# A minibinder for a NadR/Ttd14 AAA domain protein

A tryptophan, set in a helix among other nonpolar side chains, was the most distinctive residue of this site on a NadR/Ttd14 AAA domain-containing protein from the Bacteroidota/Chlorobiota group. Every structure here, and every gain or loss, was estimated by computation rather than measured.

Target sequence: MIKIAFLGPESSGKTTLAEMLTKKLNCSLVSEYARKYLENKPDYSIQDLKKIAEVQSRELYKKSKKTEMFLISDTCLIDIEIWSEVKFKTLDPEIKKNSDEEKFDIYFLCKPDIPWEEDPLRESPLNRDFLFDKFKEKLSSRKKKYYELYGRLDNRLAFCLDIISRNK

Starting binder, 70 residues: MSPIERFLAFAERAYRAYFGDIEYAYELVEAYARRYGLSPAEVIREMRRVARTPWAKFLVRELERELRRR

Backbone model:
Amino acid sequence: MIKIAFLGPESSGKTTLAEMLTKKLNCSLVSEYARKYLENKPDYSIQDLKKIAEVQSRELYKKSKKTEMFLISDTCLIDIEIWSEVKFKTLDPEIKKNSDEEKFDIYFLCKPDIPWEEDPLRESPLNRDFLFDKFKEKLSSRKKKYYELYGRLDNRLAFCLDIISRNK
Amino acid sequence: MSPIERFLAFAERAYRAYFGDIEYAYELVEAYARRYGLSPAEVIREMRRVARTPWAKFLVRELERELRRR
Repeated sequence: MIKIAFLGPESSGKTTLAEMLTKKLNCSLVSEYARKYLENKPDYSIQDLKKIAEVQSRELYKKSKKTEMFLISDTCLIDIEIWSEVKFKTLDPEIKKNSDEEKFDIYFLCKPDIPWEEDPLRESPLNRDFLFDKFKEKLSSRKKKYYELYGRLDNRLAFCLDIISRNK
Repeated sequence: MSPIERFLAFAERAYRAYFGDIEYAYELVEAYARRYGLSPAEVIREMRRVARTPWAKFLVRELERELRRR
């Protein structure tokens, strides 16, 4: 089984791309649990991040036991690690341990280069790349094989399929 | 939507997309304030006036806390 992770900031097209690829490969998807979990819980804590990580790890494990050729995950525990550091200025040792132990064969890192639908500050230089750079650092320090995705979603999907075909 | 309503919707999306980084959200407020000749306090007050969703209301409270910290 080839396990594929999509990472990157929200509004980078990550979820849509993961769903498109899942359909194309006719395989299972581990969805981002955080979106559902936090829908009506804006005042969340580090314990909520630990719960999200636990659920996502359990789903990845369950689906990894299938006989399918591919497994796609929308996010991974590196996301939760960065999230804990950005939001709470700390990293729980259990989150760190689990993110270090989690393994995928291919990592697709989504660049946040798609314009926001309504950006009233377009002329102001806003660093949208600071979170993307944190993902790059975490992947590189772990020596993960990762590929940056940019441009239109149809081009990103074609690139993903090409990379997957070369790494079978 | 009014300019402040559009800004709040944008700021909420950015706040959530950047893992609840309140410093980043506050920088957006400062940029809006400079553009429209307002103070950050005035911008946040206007955001509070139009906030309707749980996430928008929470963001405003966090921005109010950040304003007081500075």

That tryptophan, target W83, formed a hydrophobic patch with I82, V86, L131 and F135. Target loops around P42 and P120 provided further surface. Each step made substitutions in the reference, the best binder so far, beginning with the starting design.

## Step 1: D21->S, F58->H

Binder loop residue D21 lay against target V86, and F58 in helix 4 against target P42 and D43. The model rated the variant more likely to bind, and it became the reference.

S21 touched target F130. H58 kept the ring packing and added hydrogen bonds to target D43 and the P42 backbone. Histidine can do both jobs, which may explain the gain, though S21 could have contributed.

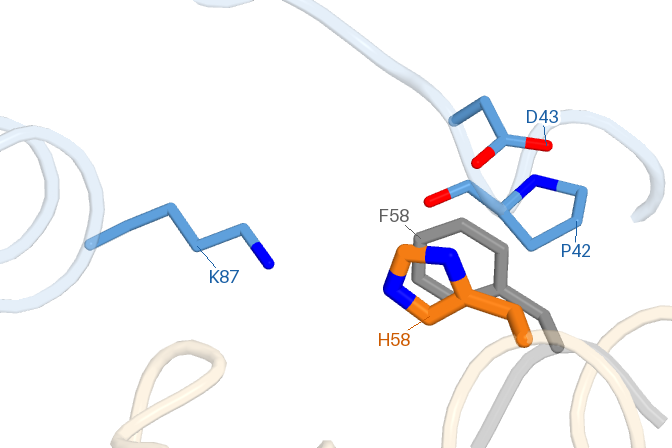
F58->H beside target P42, D43 and K87, with the old side chain gray, the new one orange and target residues blue. These views use one predicted model apiece and draw its polar contacts as dashes; the text counts only contacts that most of the models share.

## Step 2: F10->A, A31->E

F10 in helix 1 rested on target W116, D119 and P120, and A31 in helix 2 on target L121. The result was a large predicted loss.

The binder could not be placed reliably. Removing a ring and putting a charge against leucine probably both worked against packing on this loop.

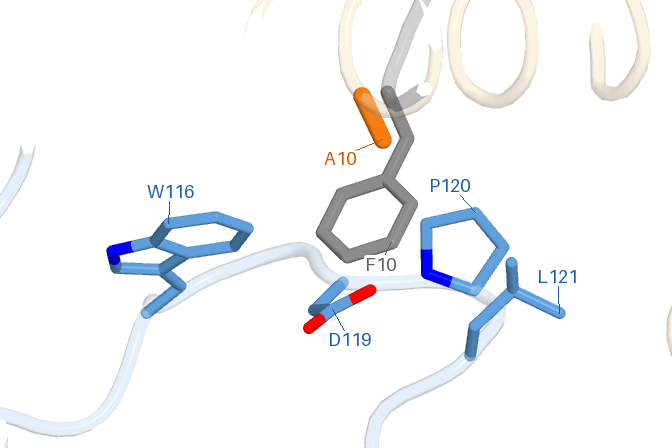
F10->A with target W116, D119, P120 and L121.

## Step 3: Y18->R, Y24->H, E62->R

Y18 in helix 1 contacted target P9, W116, R128, F130 and L131, and hydrogen-bonded to the R128 backbone. Y24 in helix 2 met target L126 and F130, while E62 grazed target K87. By the model, binding became far less likely.

No dependable pose emerged. Arginine may suit the largely nonpolar surroundings of position 18 poorly, but its effect was not isolated.

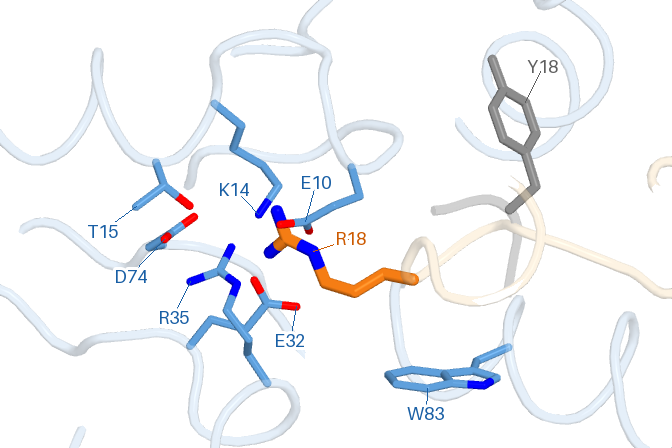
Y18->R, laid onto the reference pose, with target residues including E10, K14 and W83.

## Step 4: R35->K, E46->Q, A56->Q

R35 in helix 2 formed a salt bridge with target E123, while E46 and A56 had no steady contact. A predicted gain made this variant the reference.

K35 kept the bridge and hydrogen-bonded to the target P120 backbone. That bond may have helped, although indirect effects of the glutamines, both off the interface, could not be excluded.

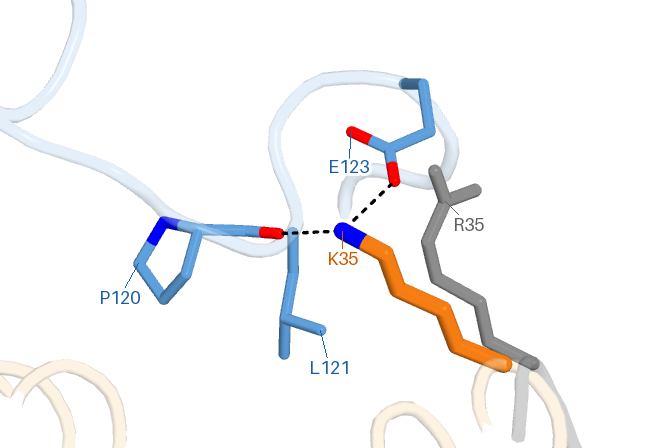
R35->K with target P120, L121 and E123.

## Step 5: R6->Y, R13->H, G20->K

In helix 1, R6 had no lasting contact and R13 hydrogen-bonded to the target E117 backbone. Loop residue G20 brushed target Y44 and K87. The predicted loss was large.

The pose became uncertain. Lysine may have strained a turn suited to glycine or repelled target K87, and histidine lacks arginine's reach.

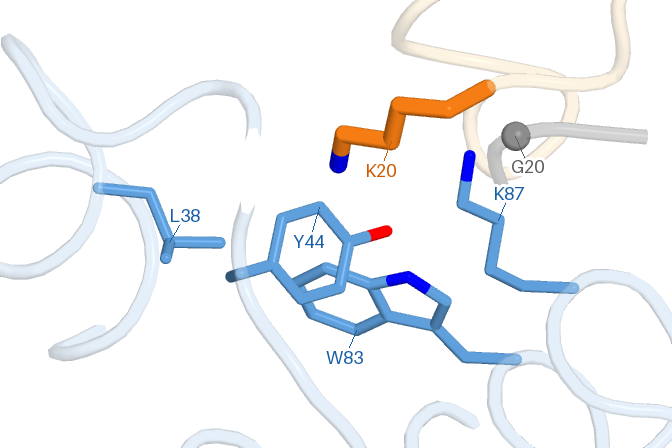
G20->K with target L38, Y44, W83 and K87.

## Step 6: S21->M, E23->Q

S21 lightly touched target V86 and F130, and E23 in helix 2 paired with target K89. The model found this variant much less likely to bind.

M21 packed against both neighbours, but neutral Q23 gave up the salt bridge. Binder Y18 also lost target F130, and F19 lost target F135. The added packing apparently could not compensate.

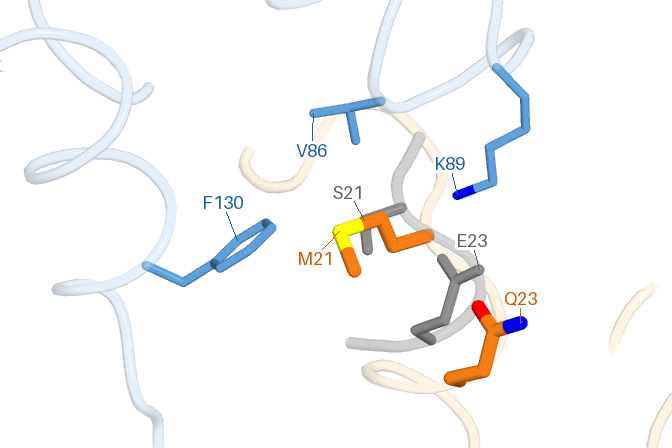
S21->M and E23->Q with target V86, K89 and F130.

## Step 7: F7->Y, P54->I

F7 in helix 1 leaned on target L121, and P54 in helix 4 on target P42. Together the substitutions brought a large predicted loss.

Y7 moved to target P120, and I54 reached target N40 as well as P42. New contacts formed elsewhere, but binder Y18 lost its hydrogen bond and E23 its salt bridge, suggesting an unfavorable shift of the whole binder.

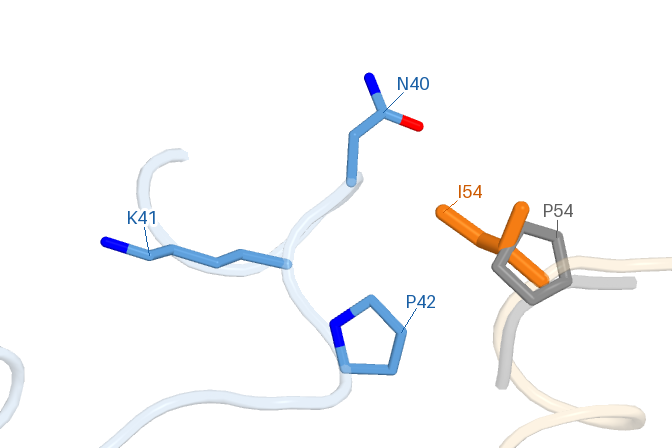
P54->I with target N40, K41 and P42.

## Step 8: A14->L, A17->N

Both helix 1 alanines touched target W116, and A17 also met target E10. Binding was far less likely, by the model.

L14 contacted target I114 instead, and N17 kept only E10. Binder F10 and Y18 lost target W116 too, so the larger side chains may have crowded a close-fitting helix face.

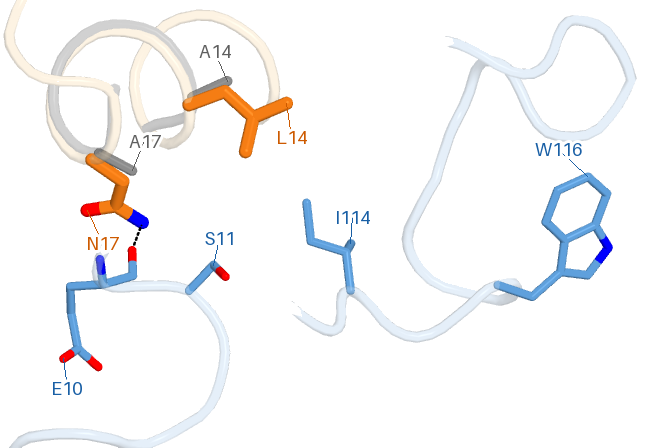
A14->L and A17->N with target E10, S11, I114 and W116.

## Step 9: F10->R, S21->A, W55->Y

F10 covered target W116, D119 and P120, and S21 skimmed target V86 and F130. W55 in helix 4 packed against target L38, P42 and Y44 and hydrogen-bonded to the L38 and E39 backbone. A large predicted loss followed.

No trustworthy placement was found. Altering aromatic contacts on both flanking loops at once was a plausible cause.

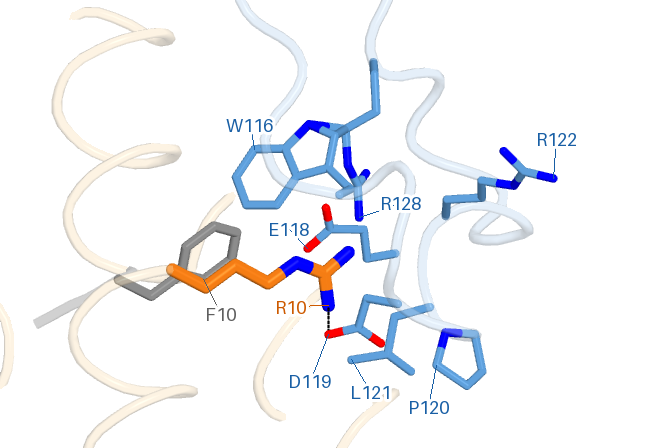
F10->R with target residues including W116, D119, P120 and L121.

## Step 10: F7->Y, F10->Y, F19->R

F7 touched target L121, and F10 target W116, D119 and P120. Loop residue F19 sat among target D79, I82, W83, V86, L131 and F135. The model judged the variant far less likely to bind.

Y7 shifted to target P120, and Y10 added a hydrogen bond to target D119. R19 formed a salt bridge with target D79 but lost I82 and F135. The bridge probably did not repay burying a charge in this patch, though F7->Y had also featured in an earlier loss.

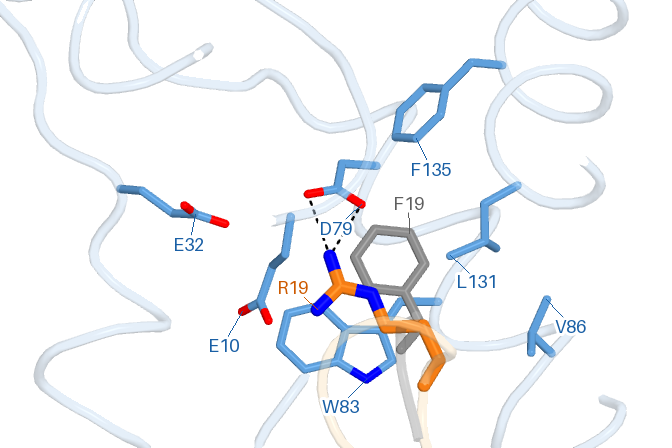
F19->R with target residues including D79, W83, V86, L131 and F135.

## Step 11: F10->A, K57->A

F10 spanned target W116, D119 and P120, whereas K57 had no steady partner. The outcome was a predicted loss.

A10 reached only target P120, and binder R13 and K35 lost their hydrogen bonds to the target backbone. With position 57 off the interface, the missing ring was the likelier cause.

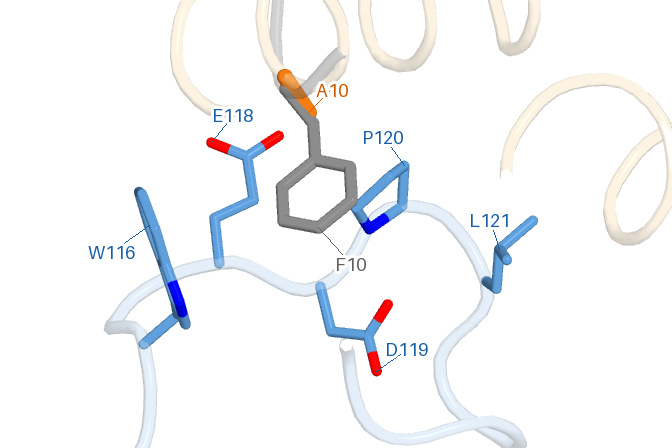
F10->A with target W116, E118, D119, P120 and L121.

## Step 12: E12->V, Y24->F, K35->M, L67->R

Y24 lay on target L126 and F130, and K35 bonded to target E123 and the P120 backbone. E12 and L67 made no lasting contact. This variant was more likely to bind, by the model, and replaced the reference.

F24 settled on target R128 and F130, and M35 on target L121, while V12 and R67 stayed off the interface. Binder F10 traded target W116 for I114. Nonpolar packing may have outweighed the lost polar bonds, but no single substitution could be credited.

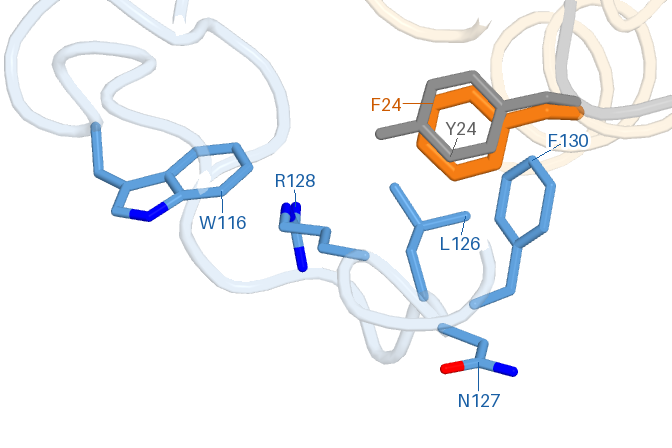
Y24->F with target W116, L126, N127, R128 and F130.

## Step 13: F10->R, F24->G

F10 now touched target I114, D119 and P120, and F24 target R128 and F130. Replacing both caused a large predicted loss.

R10 made a salt bridge with target D119, but G24 held no contact, and binder Y18 lost its hydrogen bond and its packing on target F130. The charge pair seemed a poor trade for the rings, and glycine may have loosened helix 2.

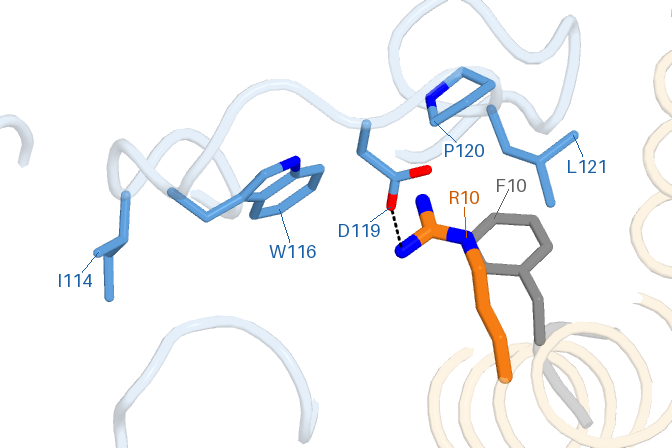
F10->R with target I114, W116, D119, P120 and L121.

## Step 14: F24->Y, M35->R, R65->K

F24 contacted target R128 and F130, M35 met target L121, and R65 had no steady contact. The model rated binding less likely.

Y24 touched target L126, R35 paired with target E123, and binder F10 returned from target I114 to W116. This partial reversal of step 12 supported a preference for nonpolar residues at 24 or 35, without separating them.

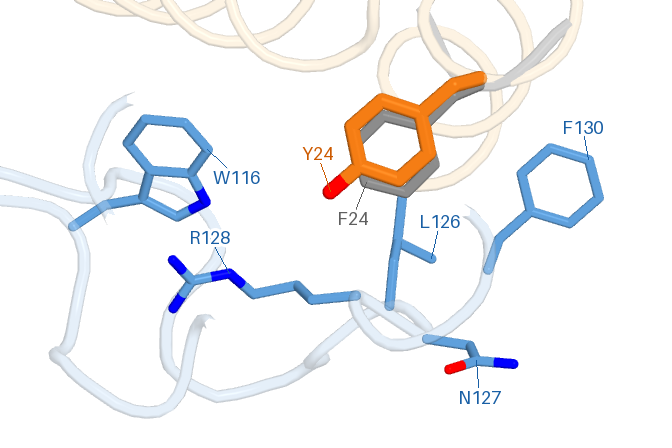
F24->Y with target W116, L126, N127, R128 and F130.

## Step 15: A17->G, E23->A, Y32->L

A17 grazed target P9, E10, S11 and L131, E23 paired with target K89, and Y32 in helix 2 brushed target L121. The predicted loss was large.

The model gave no reliable pose. As in step 6, the E23 charge was gone, though glycine could also have weakened helix 1.

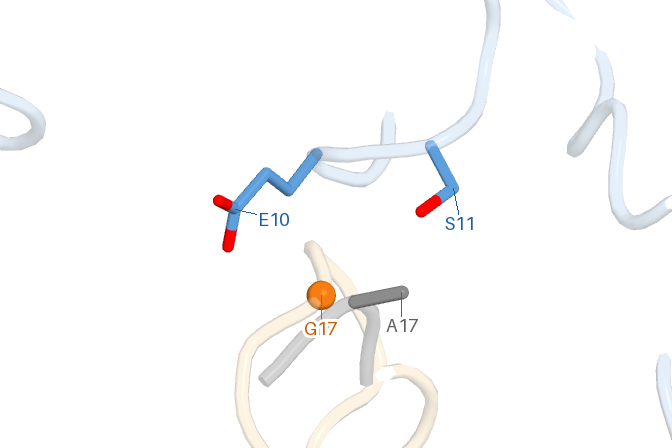
A17->G, laid onto the reference pose, with target E10 and S11.

## Step 16: S21->Y, M35->R, Y36->R, H58->F

S21 lightly met target V86 and F130, M35 touched target L121, and Y36 had no steady partner. H58 packed against and hydrogen-bonded to target P42 and D43. The set produced a predicted loss.

Y21 packed on target V86 and F130, and R35 bonded to the target P120 backbone. F58 kept only the packing, and binder R61 lost its salt bridge to target D43. Weaker polar contact there may have contributed, consistent with step 1.

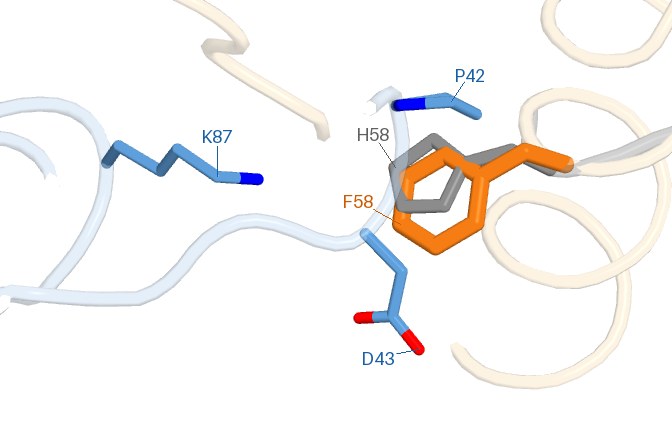
H58->F with target P42, D43 and K87.

## Step 17: Y18->I, F19->L

Y18 lay against target I114, R128, F130 and L131 and bonded to the R128 backbone, while F19 filled the target W83 patch. By the model, the variant was much less likely to bind.

I18 kept much of the packing but not the hydrogen bond, and L19 no longer reached target D79 or F135. Hydrophobicity alone seemed insufficient without the rings' reach.

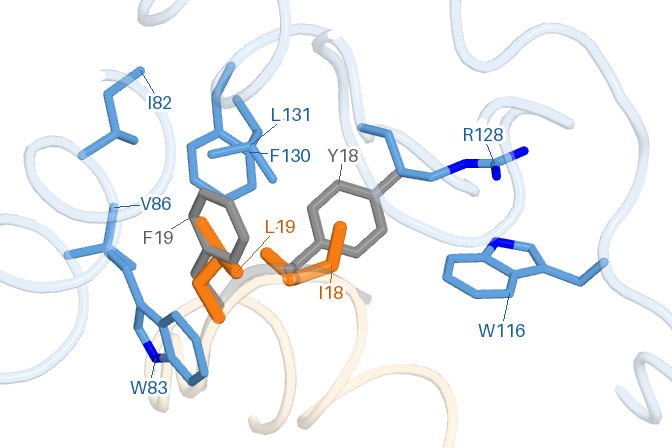
Y18->I and F19->L with target residues including W83, V86, R128, F130 and L131.

## Step 18: F19->V, F24->L, E62->L

F19 occupied the target W83 patch, F24 rested on target R128 and F130, and E62 had no steady contact. A large predicted loss resulted.

The binder had no convincing placement. Valine, shorter still than leucine, probably left the patch underfilled, although L24 may have shared the blame.

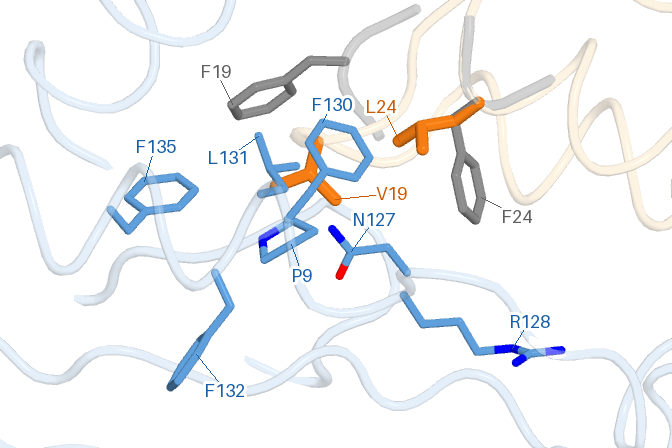
F19->V and F24->L, laid onto the reference pose, with target residues including R128, F130, L131 and F135.

## The best design and the target's preferences

The step 12 variant, which carried forward steps 1 and 4, was best overall. The model placed it confidently and rated it far more likely to bind than the start.

Final binder: MSPIERFLAFAVRAYRAYFGSIEFAYELVEAYARMYGLSPAEVIRQMRRVARTPWQKHLVRELERERRRR

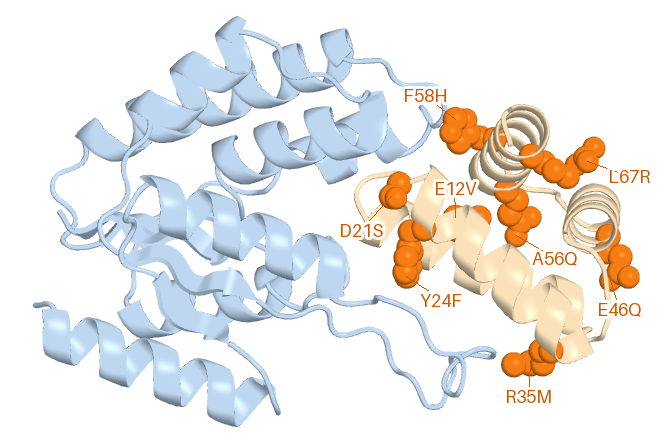
The final complex, with the target pale blue, the binder pale orange and side chains that differ from the start as orange spheres.

Substitutions always came in groups, so preferences at single positions remained inferences. The predictions favored an aromatic core on the binder: F19 in the target W83 patch, Y18 bonded to the target R128 backbone, and F24 on target F130. Along the target loop around P120 and L121, they favored nonpolar F7, F10 and M35, with small alanines at binder positions 14 and 17.

At the edges, they favored binder E23 opposite target K89, W55 against target P42 and Y44, and H58, a ring able to hydrogen-bond, beside target D43. They disfavored shrinking the core rings, removing the charge at 23, and placing arginine at 10, 18 or 19, even where it formed a salt bridge.